Client: The target is the transcriptional activatory protein BadR, from Hyphomicrobiales.
Target sequence: MKTYDEIETEAEDKLASRVWFHLMRAHRYLYPRFERSLRTHGIDNPVWYEILLEIERAGEQGAKAADLQEHLHMAQFSMSRHIARMEKKGLIERRPDKEDGRAQLIFLTPQAAHAHEEIWPHYFKIIQQEVGARLNKKEAFELFKLLTKLYE
Starting binder sequence: GKKEREFFLELIDKYEKYLIEEAKETPNAKENEKKVKKYFKELKKRFKKLKDPKESTRFGLRLHRAVMLYQHGRITFSEVLSQLKEILK

A model of the two together, with the target as the first chain:
């Protein structure tokens, strides 16, 4: 098995490949652990929690579905499916945008606030266990910065 | 309804305690702690006076939004204080 010193000397294109494959591995390892924790509290998919956060960022005027798609880098079909299921569970509600009749505005419900308050202590705990315990403060900040370069 | 209102009443107290602890980790800890206590005293007073369920729900959701965004690192402590002040307008 190669050491980190040996890997550091590899060509730039090989290191970019290592980054990609290890992002996929990290996601595959971590995702089921987070999914299990959230599902017991009515969040079927971790991305629903992220969708709720983006709706909160939009504020009282509501979130446009197109903006959610863009901000979360999600295909229209996938976003539409999640929104429909979240609405059926009462976490969000949709209203037509009066200024653009083809667009929908998406709002959080009190049930979403209740779900967030029930889920967050458990979600926070598993984030600390799976990420916080493995990365110190400096490492976590650097990884956060580097990850944001990949999609912004 | 009545259970939804009780939920937000409990949240107001929970969020005050949470933000007081968070204020201690800010550069202006004493000043920020005083602001949190001052704002939450007024937030509690105003919420208890709201009789219309739609208005109490709107108020509760605005408070939840401010704290949720802070909890998830989407806004700073200064920004959560600004949002609390905006709710009180």
């Amino acid at each position: 098995m190669k050491t980190y010193d040996e890997i550091e000397t590899e060509a730039e294109d090989k290191l970019a490949s290592r980054v990609w494959f290890h992002l996929m591995r990290a996601h595959r390892y971590l995702y089921p652990r987070f999914e299990r924790s959230l599902r017991t509290h009515g969040i079927d998919n971790p991305v629903w929690y992220e969708i709720l956060l983006e709706i909160e960022r939009a504020g009282e005027q509501g979130a446009k579905a197109a903006d959610l798609q863009e901000h979360l880098h999600m295909a229209q079909f996938s976003m539409s499916r999640h929104i429909a299921r979240m609405e059926k569970k009462g976490l969000i509600e949709r209203r037509p945008d009066k200024e653009d009749g083809r667009a929908q505005l998406i709002f959080l419900t009190p049930q979403a606030a209740h779900a967030h308050e029930e889920i967050w202590p458990h979600y926070f705990k598993i984030i600390q266990q799976e990420v916080g315990a493995r990365l110190n403060k400096k490492e976590a900040f650097e990884l956060f910065k580097l990850l944001t370069k990949l999609y912004e | 309804g009545k259970k939804e209102r009780e939920f937000f009443l409990e949240l107001i107290d929970k969020y005050e305690k949470y933000l007081i602890e968070e204020a201690k980790e800010t550069p202006n800890a004493k000043e920020n702690e005083k602001k949190v206590k001052k704002y939450f005293k007024e937030l509690k007073k105003r919420f208890k006076k709201l009789k219309d369920p739609k208005e109490s729900t709107r108020f509760g959701l605005r408070l939840h939004r401010a704290v949720m965004l802070y909890q998830h690192g989407r806004i700073t402590f200064s920004e959560v204080l600004s949002q609390l002040k905006e709710i009180l307008k």
The structures and binding effects discussed here are all model predictions, not experimental findings.

Client: The first mutant is L61I/M68L, with both mutations on the binder's helix 3. Leu61 lies against the target's Pro110, and Met68 touches the target's Leu53, Glu56 and His116. How does the pair fare?

Consultant: It ranks far worse than the starting design, which remains the current lead. The model gives no placement of Ile61 or Leu68 that can be trusted, so there are no new contacts to read. Both replacements are still greasy, so a change of side-chain shape may be what hurts, but the pair can't show which mutation matters.

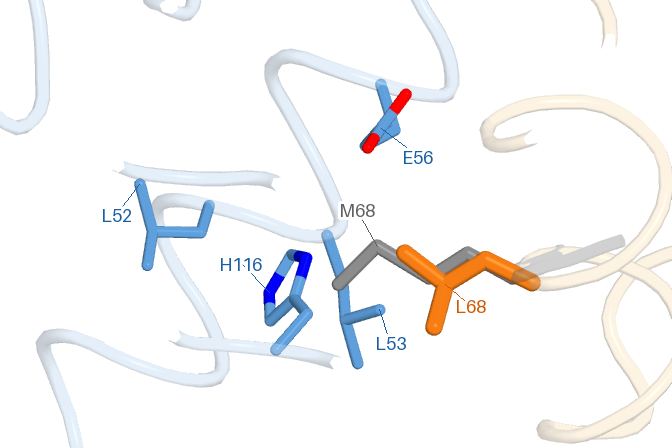
Close-up of M68L, with the old side chain in gray, the new one in orange and the target's Leu52, Leu53, Glu56 and His116 in blue. Throughout, dashed lines are the polar contacts of just the one model drawn; a bond that most other predictions lack is treated as absent in the text.

Client: Next is L69A, also on helix 3. Leu69 rests on the target's Glu56 and Arg57. What happens when most of that side chain goes?

Consultant: The calculation is indifferent: L69A ranks about level with the current lead, which keeps Leu69. Ala69 has only a marginal contact with Glu56. Around it, the binder's His64 loses hydrogen bonds to the target's Glu56 and His116, while the binder's Arg65 reaches Leu108 and its Arg74 forms a salt bridge with Glu56. Those gains may offset the losses.

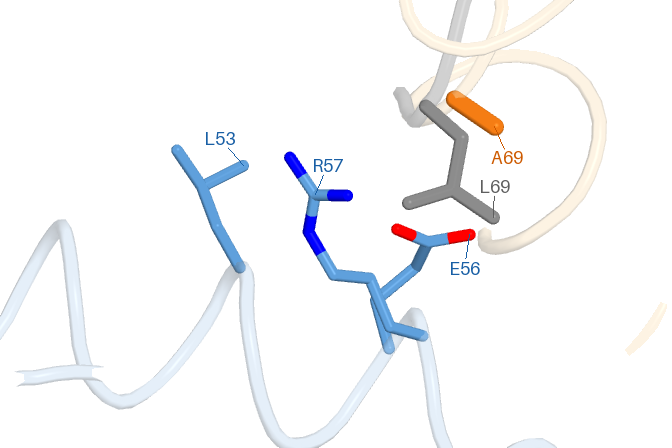
Close-up of L69A with the target's Leu53, Glu56 and Arg57.

Client: Then H64R/Q71K, two positions on helix 3. His64 hydrogen-bonds to the target's Glu56 and His116 and touches Ala113, His116 and Glu117. Gln71 hydrogen-bonds to His116 and touches Trp120. Do two positive charges suit this spot?

Consultant: The mutant is strongly disfavored by the calculation, and the lead is unchanged. Neither new side chain has a reliable modelled position. The target does offer acidic Glu56 and Glu117 here, so charge alone would not predict this. Arg and Lys are longer than the residues they replace, and poor fit is a possible reason, though the two effects can't be separated.

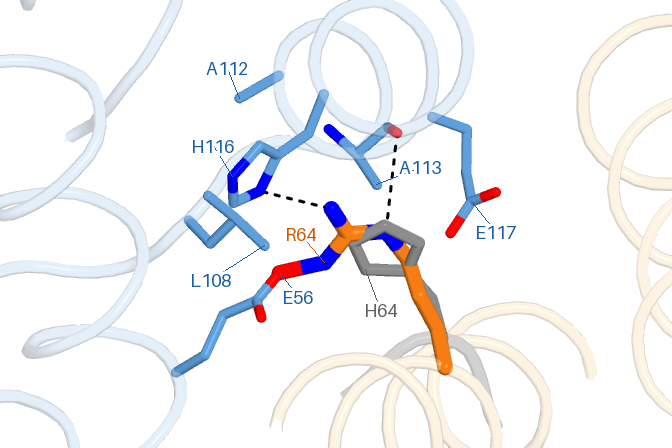
Close-up of H64R with the target's Glu56, Leu108, Ala112, Ala113, His116 and Glu117.

Client: What about F7S/R58H? Phe7, on the binder's helix 1, covers the target's Ala113, His114 and Glu117. Arg58, on helix 3, makes a salt bridge with the target's Glu60.

Consultant: This one also ranks far worse, so neither mutation is carried forward. The new side chains can't be placed with confidence. Ser is small and polar where Phe offers a broad aromatic surface, and His is a weaker partner for an acid than Arg. Either loss could contribute, and the mutant doesn't tell them apart.

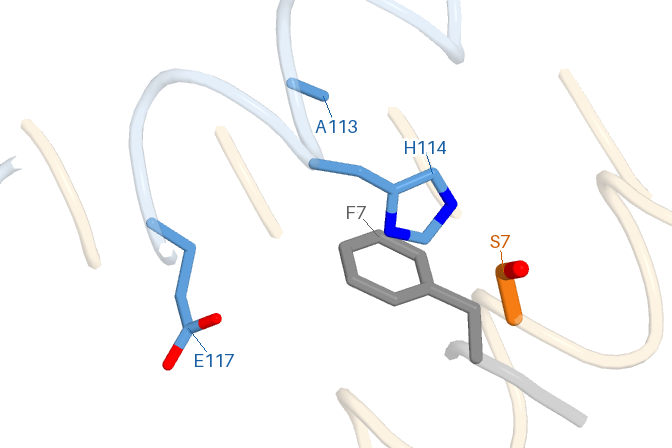
Close-up of F7S with the target's Ala113, His114 and Glu117.

Client: L61F returns to position 61 on its own. Leu61 sits against the target's Pro110. Does a larger aromatic ring help there?

Consultant: L61F ranks worse, and Leu61 stays in the current lead. The model doesn't settle on a trustworthy position for Phe61. The likeliest reason is size: the ring is bulkier than Leu and may not fit beside Pro110.

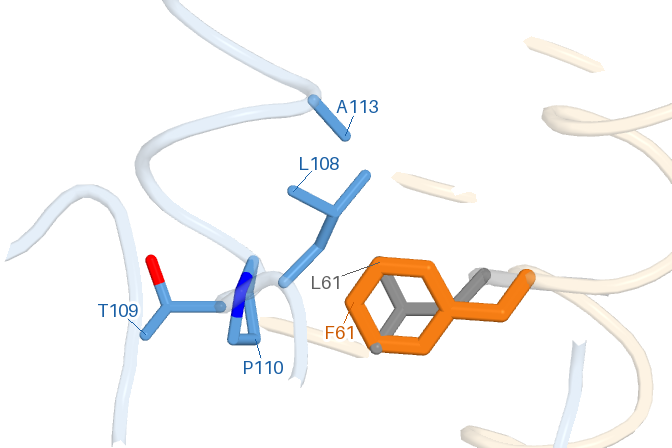
Close-up of L61F with the target's Leu108, Thr109, Pro110 and Ala113.

Client: Now L11E, on helix 1. Leu11 touches the target's Glu117.

Consultant: The calculation disfavors it heavily, and Leu11 is retained. There is no dependable pose for Glu11, so its contacts can't be described. Charge offers a plain explanation: the mutation sets a second acid near the target's Glu117, where the two would be expected to repel.

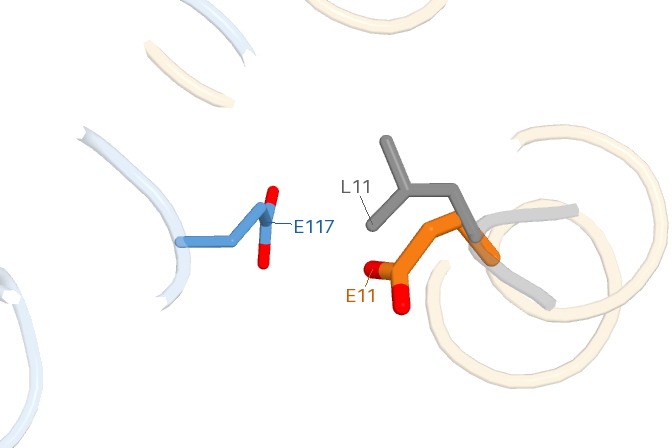
Close-up of L11E with the target's Glu117.

Client: E4K is also on helix 1. Glu4 lies against the target's Pro110. Does reversing its charge matter?

Consultant: It does, in the wrong direction: E4K ranks worse, and the lead keeps Glu4. Lys4 still touches Pro110, so the contact itself survives. What changes most is the charge, which suggests that a positive group is less welcome here than a negative one.

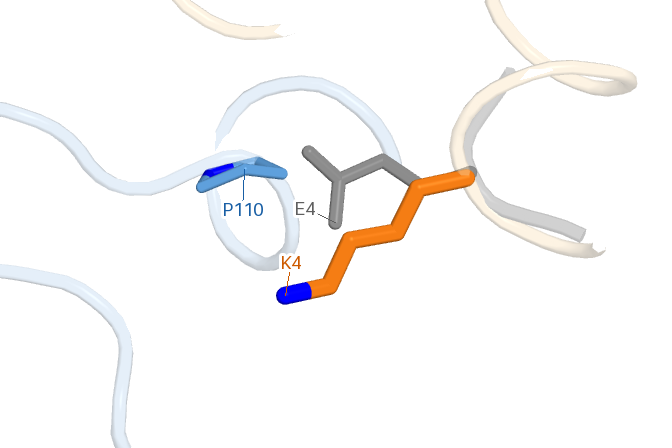
Close-up of E4K with the target's Pro110.

Client: E25K makes the same swap further along helix 1. Glu25 has no lasting contact with the target. Can it have any effect?

Consultant: Yes. E25K ranks better and becomes the current lead, so Lys25 is carried forward. Lys25 doesn't settle against the target either, so the contacts don't explain the gain. One possibility lies within the binder: Glu21 and Glu22 are close by in the sequence, and replacing a third acid may ease repulsion.

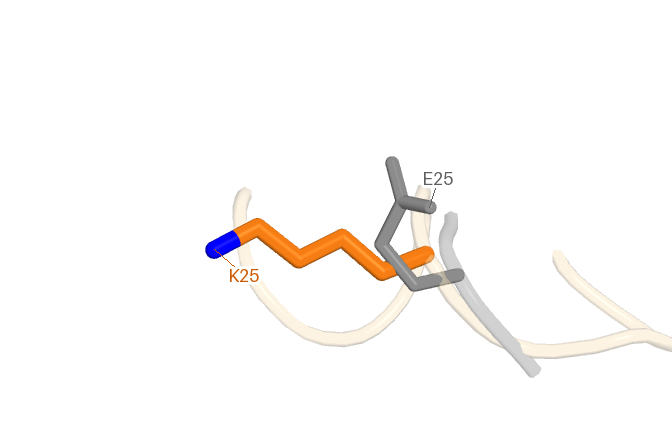
Close-up of E25K, with no target residue close enough to be drawn.

Client: With Lys25 in place, L69S revisits position 69. Leu69 still touches the target's Glu56 and Arg57. Could a small polar residue work?

Consultant: L69S ranks worse, so Leu69 stays. Ser69 does gain a hydrogen bond to the target's Glu56. Nearby, the binder's Leu61 touches Thr109 and its Arg65 forms a salt bridge with Glu60, but His64 loses its hydrogen bond to Glu56 and Arg74 its salt bridge with Glu54. The new polar contact apparently doesn't repay the lost greasy surface and the disturbance around it.

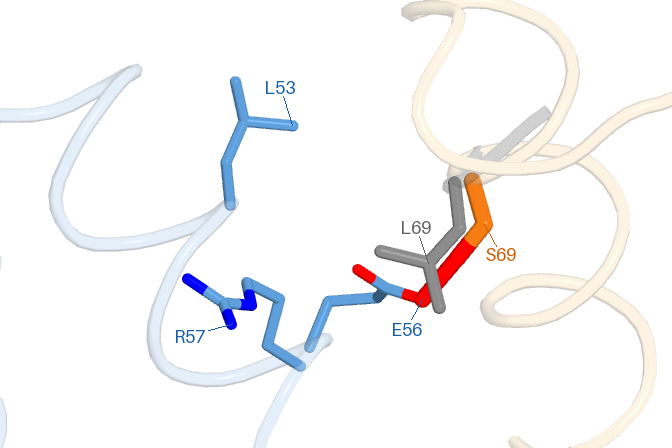
Close-up of L69S with the target's Leu53, Glu56 and Arg57.

Client: R65K/R74H changes two basic residues. Arg65, on helix 3, touches the target's Glu56, Gly59 and Glu60 and makes a salt bridge with Glu56. Arg74, in the loop after that helix, touches Leu53 and pairs with Glu54, but sits near the target's positively charged Arg57.

Consultant: The mutant ranks far worse, and both arginines remain in the lead. Lys65 keeps only its contact with Glu56. His74 hydrogen-bonds to Arg57 and rests on it, but no longer reaches Leu53 or Glu54. The binder's Gln71 also loses its hydrogen bond to His116. Weaker pairing with the target's acids is a reasonable inference, with the two mutations' shares unknown.

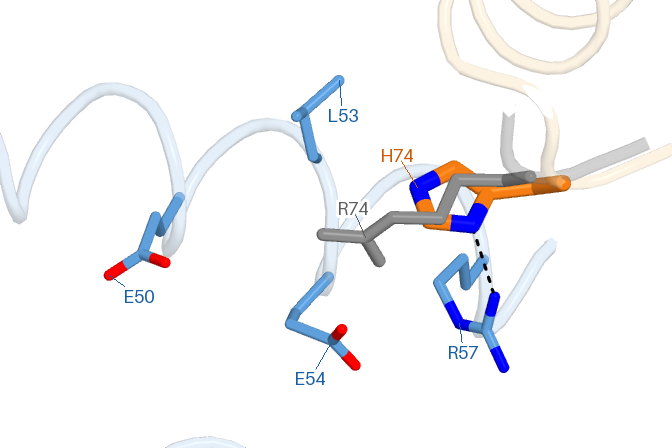
Close-up of R74H with the target's Glu50, Leu53, Glu54 and Arg57.

Client: L69Q tries a longer polar side chain in place of Leu69, which touches the target's Glu56 and Arg57.

Consultant: It is disfavored by the calculation, and Leu69 is kept again. Gln69 has only a slight contact with Glu56. The binder's Leu61 gains contact with Thr109, while its Gln71 loses the hydrogen bond to His116. Like Ser, Gln brings polarity to a place where the greasy Leu does better and the small, nonpolar Ala ranks about level.

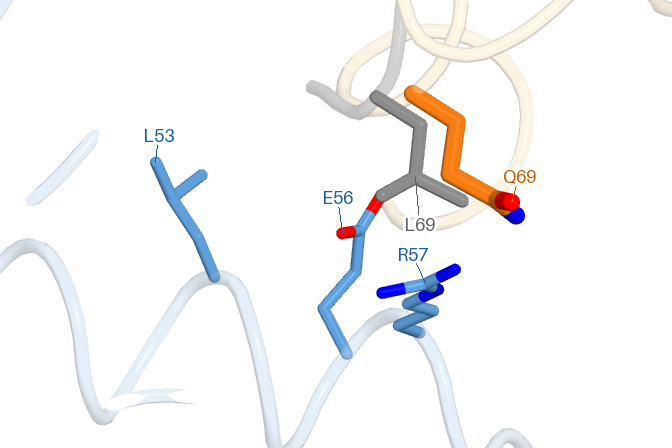
Close-up of L69Q with the target's Leu53, Glu56 and Arg57.

Client: R62M, on helix 3, removes a charge. Arg62 touches the target's Glu60 and forms a salt bridge with it. Is that bridge essential?

Consultant: Apparently not. R62M ranks about the same as the current lead, which keeps Arg62. Met62 still touches Glu60 but can't form the salt bridge. The binder's Arg58 also pairs with Glu60 in the starting model, which may make the charge at position 62 partly redundant.

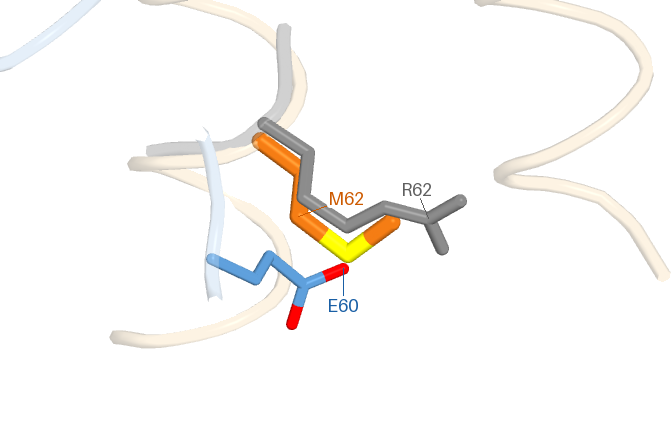
Close-up of R62M with the target's Glu60.

Client: E4D keeps the acid at position 4 but shortens it. Glu4 touches the target's Pro110.

Consultant: E4D ranks better, so Asp4 joins Lys25 in the current lead. Asp4 keeps the contact with Pro110. Together with the poorer result for Lys4, this suggests that a negative charge suits the position. Why the shorter acid should beat the longer one is not clear from the contacts.

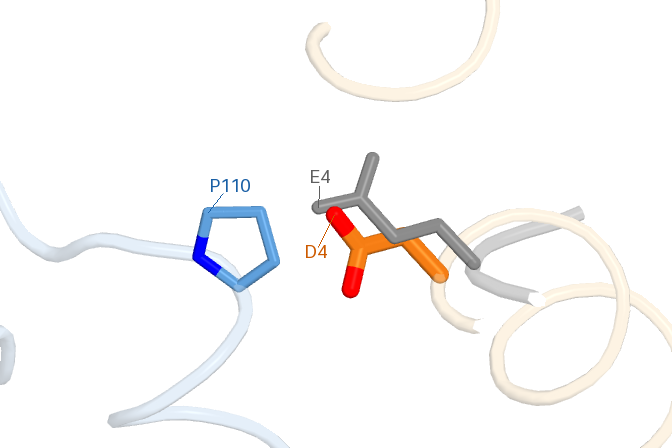
Close-up of E4D with the target's Pro110.

Client: F8L/R74W pairs helix 1 with the loop. Phe8 lies against the target's Pro110. Arg74 touches Leu53 and Arg57 and makes a salt bridge with Glu54, despite the like charge of Arg57.

Consultant: It ranks far worse, and the lead stays as it is. Leu8 makes no lasting contact with the target, and Trp74 touches only Arg57. The binder's Phe7 also loses its contact with Glu117. Leu is smaller than Phe and lacks its ring, which may explain the lost contact at Pro110, but the overall result belongs to the pair.

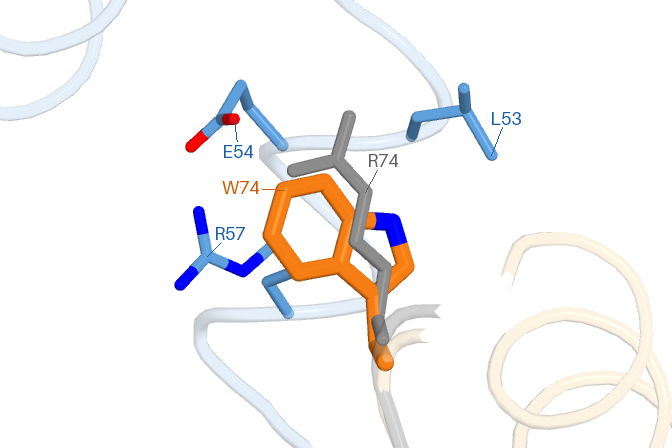
Close-up of R74W with the target's Leu53, Glu54 and Arg57.

Client: H64V tests position 64 alone. His64 hydrogen-bonds to the target's Glu56 and His116 and touches Ala113, His116 and Glu117.

Consultant: H64V ranks worse, and His64 remains. Val64 touches only Ala113. The binder's Gln71 gains contact with Trp120 and its His72 with His116, but Phe8 loses Pro110, Arg65 loses Glu60 and Met68 loses Glu56. Val can't make side-chain hydrogen bonds, so losing His64's polar links is a likely part of the cost.

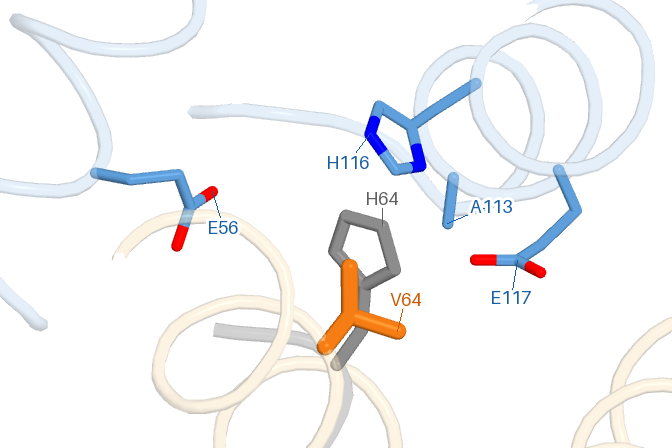
Close-up of H64V with the target's Glu56, Ala113, His116 and Glu117.

Client: F8L/R65E combines Leu8 with a charge reversal on helix 3. Phe8 touches the target's Pro110. Arg65 touches Glu56, Gly59 and Glu60 and forms a salt bridge with Glu60.

Consultant: The calculation disfavors this mutant by a wide margin, so Phe8 and Arg65 stay. Neither replacement has a credible modelled position. Glu65 would face the target's own acids, Glu56 and Glu60, so repulsion is a natural suspect, although F8L may share the blame.

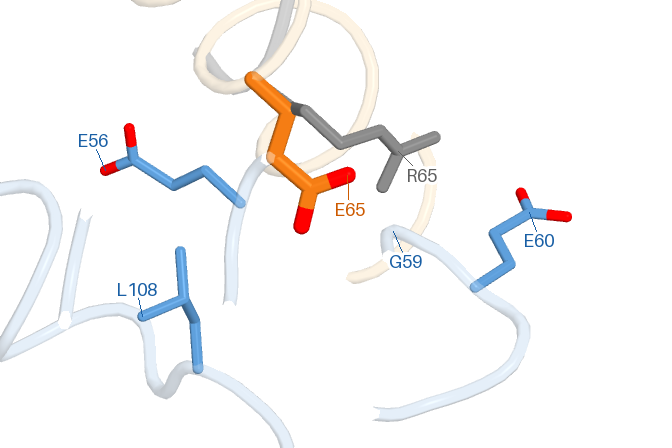
Close-up of R65E with the target's Glu56, Gly59, Glu60 and Leu108.

Client: F7W/Q71M enlarges one aromatic and removes a polar group. Phe7 touches the target's Ala113, His114 and Glu117, while Gln71 only grazes His116 and Trp120 in the current lead.

Consultant: The pair ranks worse and is not adopted. Trp7 keeps all three of Phe7's contacts, and Met71 lies against Trp120. The binder's Met68, however, loses its contact with Leu53. Trp's extra bulk may shift the fit, but the contacts don't settle the cause or divide it between the mutations.

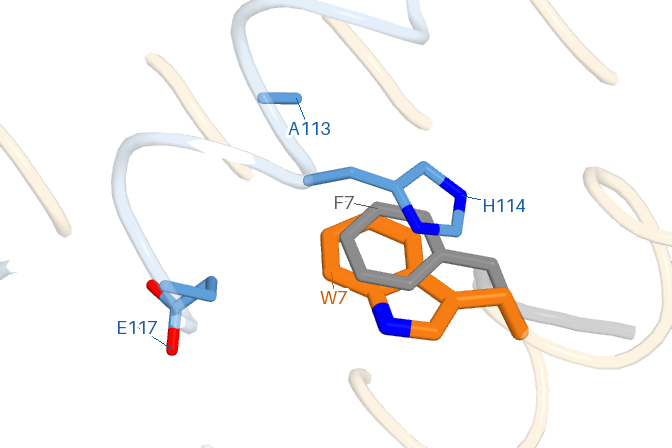
Close-up of F7W with the target's Ala113, His114 and Glu117.

Client: T57D/R74L changes the helix 3 residue that touches the target's Pro110 and the loop residue Arg74. Arg74 touches Leu53 and Arg57 and pairs with Glu54, with the like charge of Arg57 close by.

Consultant: T57D/R74L ranks better and becomes the current lead, so both mutations are carried forward. Asp57 still touches Pro110, and Leu74 still touches Leu53 and Arg57. Leu74 gives up the salt bridge with Glu54 but also takes a positive charge away from Arg57, which may help. How much Asp57 adds is unknown.

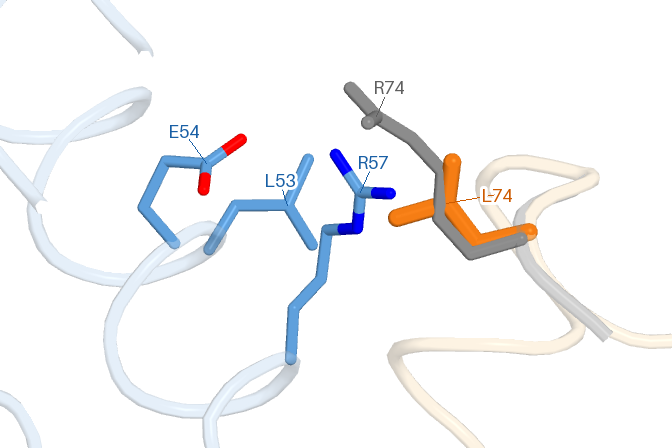
Close-up of R74L with the target's Leu53, Glu54 and Arg57.

Client: Which design finishes as the overall best?

Consultant: It is this last lead, carrying E4D, E25K, T57D and R74L. It ranks far better than the starting design, and its predicted interface is confident.
Final binder sequence: GKKDREFFLELIDKYEKYLIEEAKKTPNAKENEKKVKKYFKELKKRFKKLKDPKESDRFGLRLHRAVMLYQHGLITFSEVLSQLKEILK

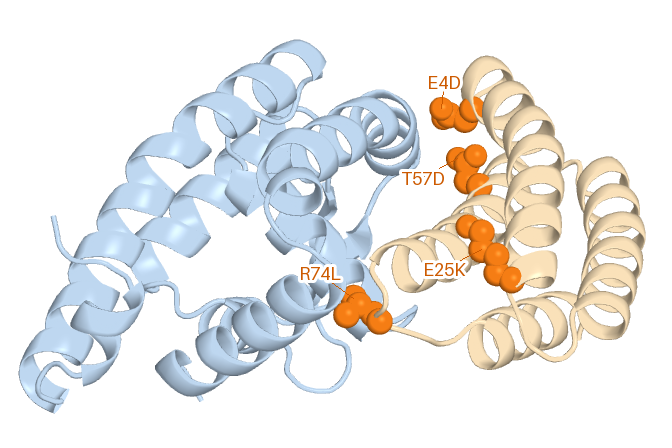
The whole final complex, with the target in pale blue, the binder in pale orange and the side chains that differ from the start as orange spheres.

Client: What does this target want from a binder?

Consultant: The predictions favor a greasy face with well-placed polar and charged groups around it. On helix 1, Leu11 suits the surface by Glu117, and an added acid there is heavily disfavored. Phe7 and Phe8 cover Ala113, His114, Glu117 and Pro110. Their replacements all rank worse, but always alongside another mutation, so keeping both aromatics is sensible rather than proven. Position 4, beside Pro110, prefers an acid, with Asp ahead of Glu and Lys behind.

On helix 3, Leu61 should not grow into Phe, and Met68 is best left alone, though its only test is a paired one. His64 earns its place by bonding to Glu56 and His116; Val is worse. Position 69 tolerates Leu or Ala but not Ser or Gln. Arg65 faces Glu56 and Glu60, so a basic residue makes sense there, with Arg the safest choice on paired evidence. Arg62 can become Met at little predicted cost.

Asp57 and Leu74 are favored as a pair, with their separate shares unknown. Lys25 helps without touching the target, a reminder that contacts don't account for every predicted gain.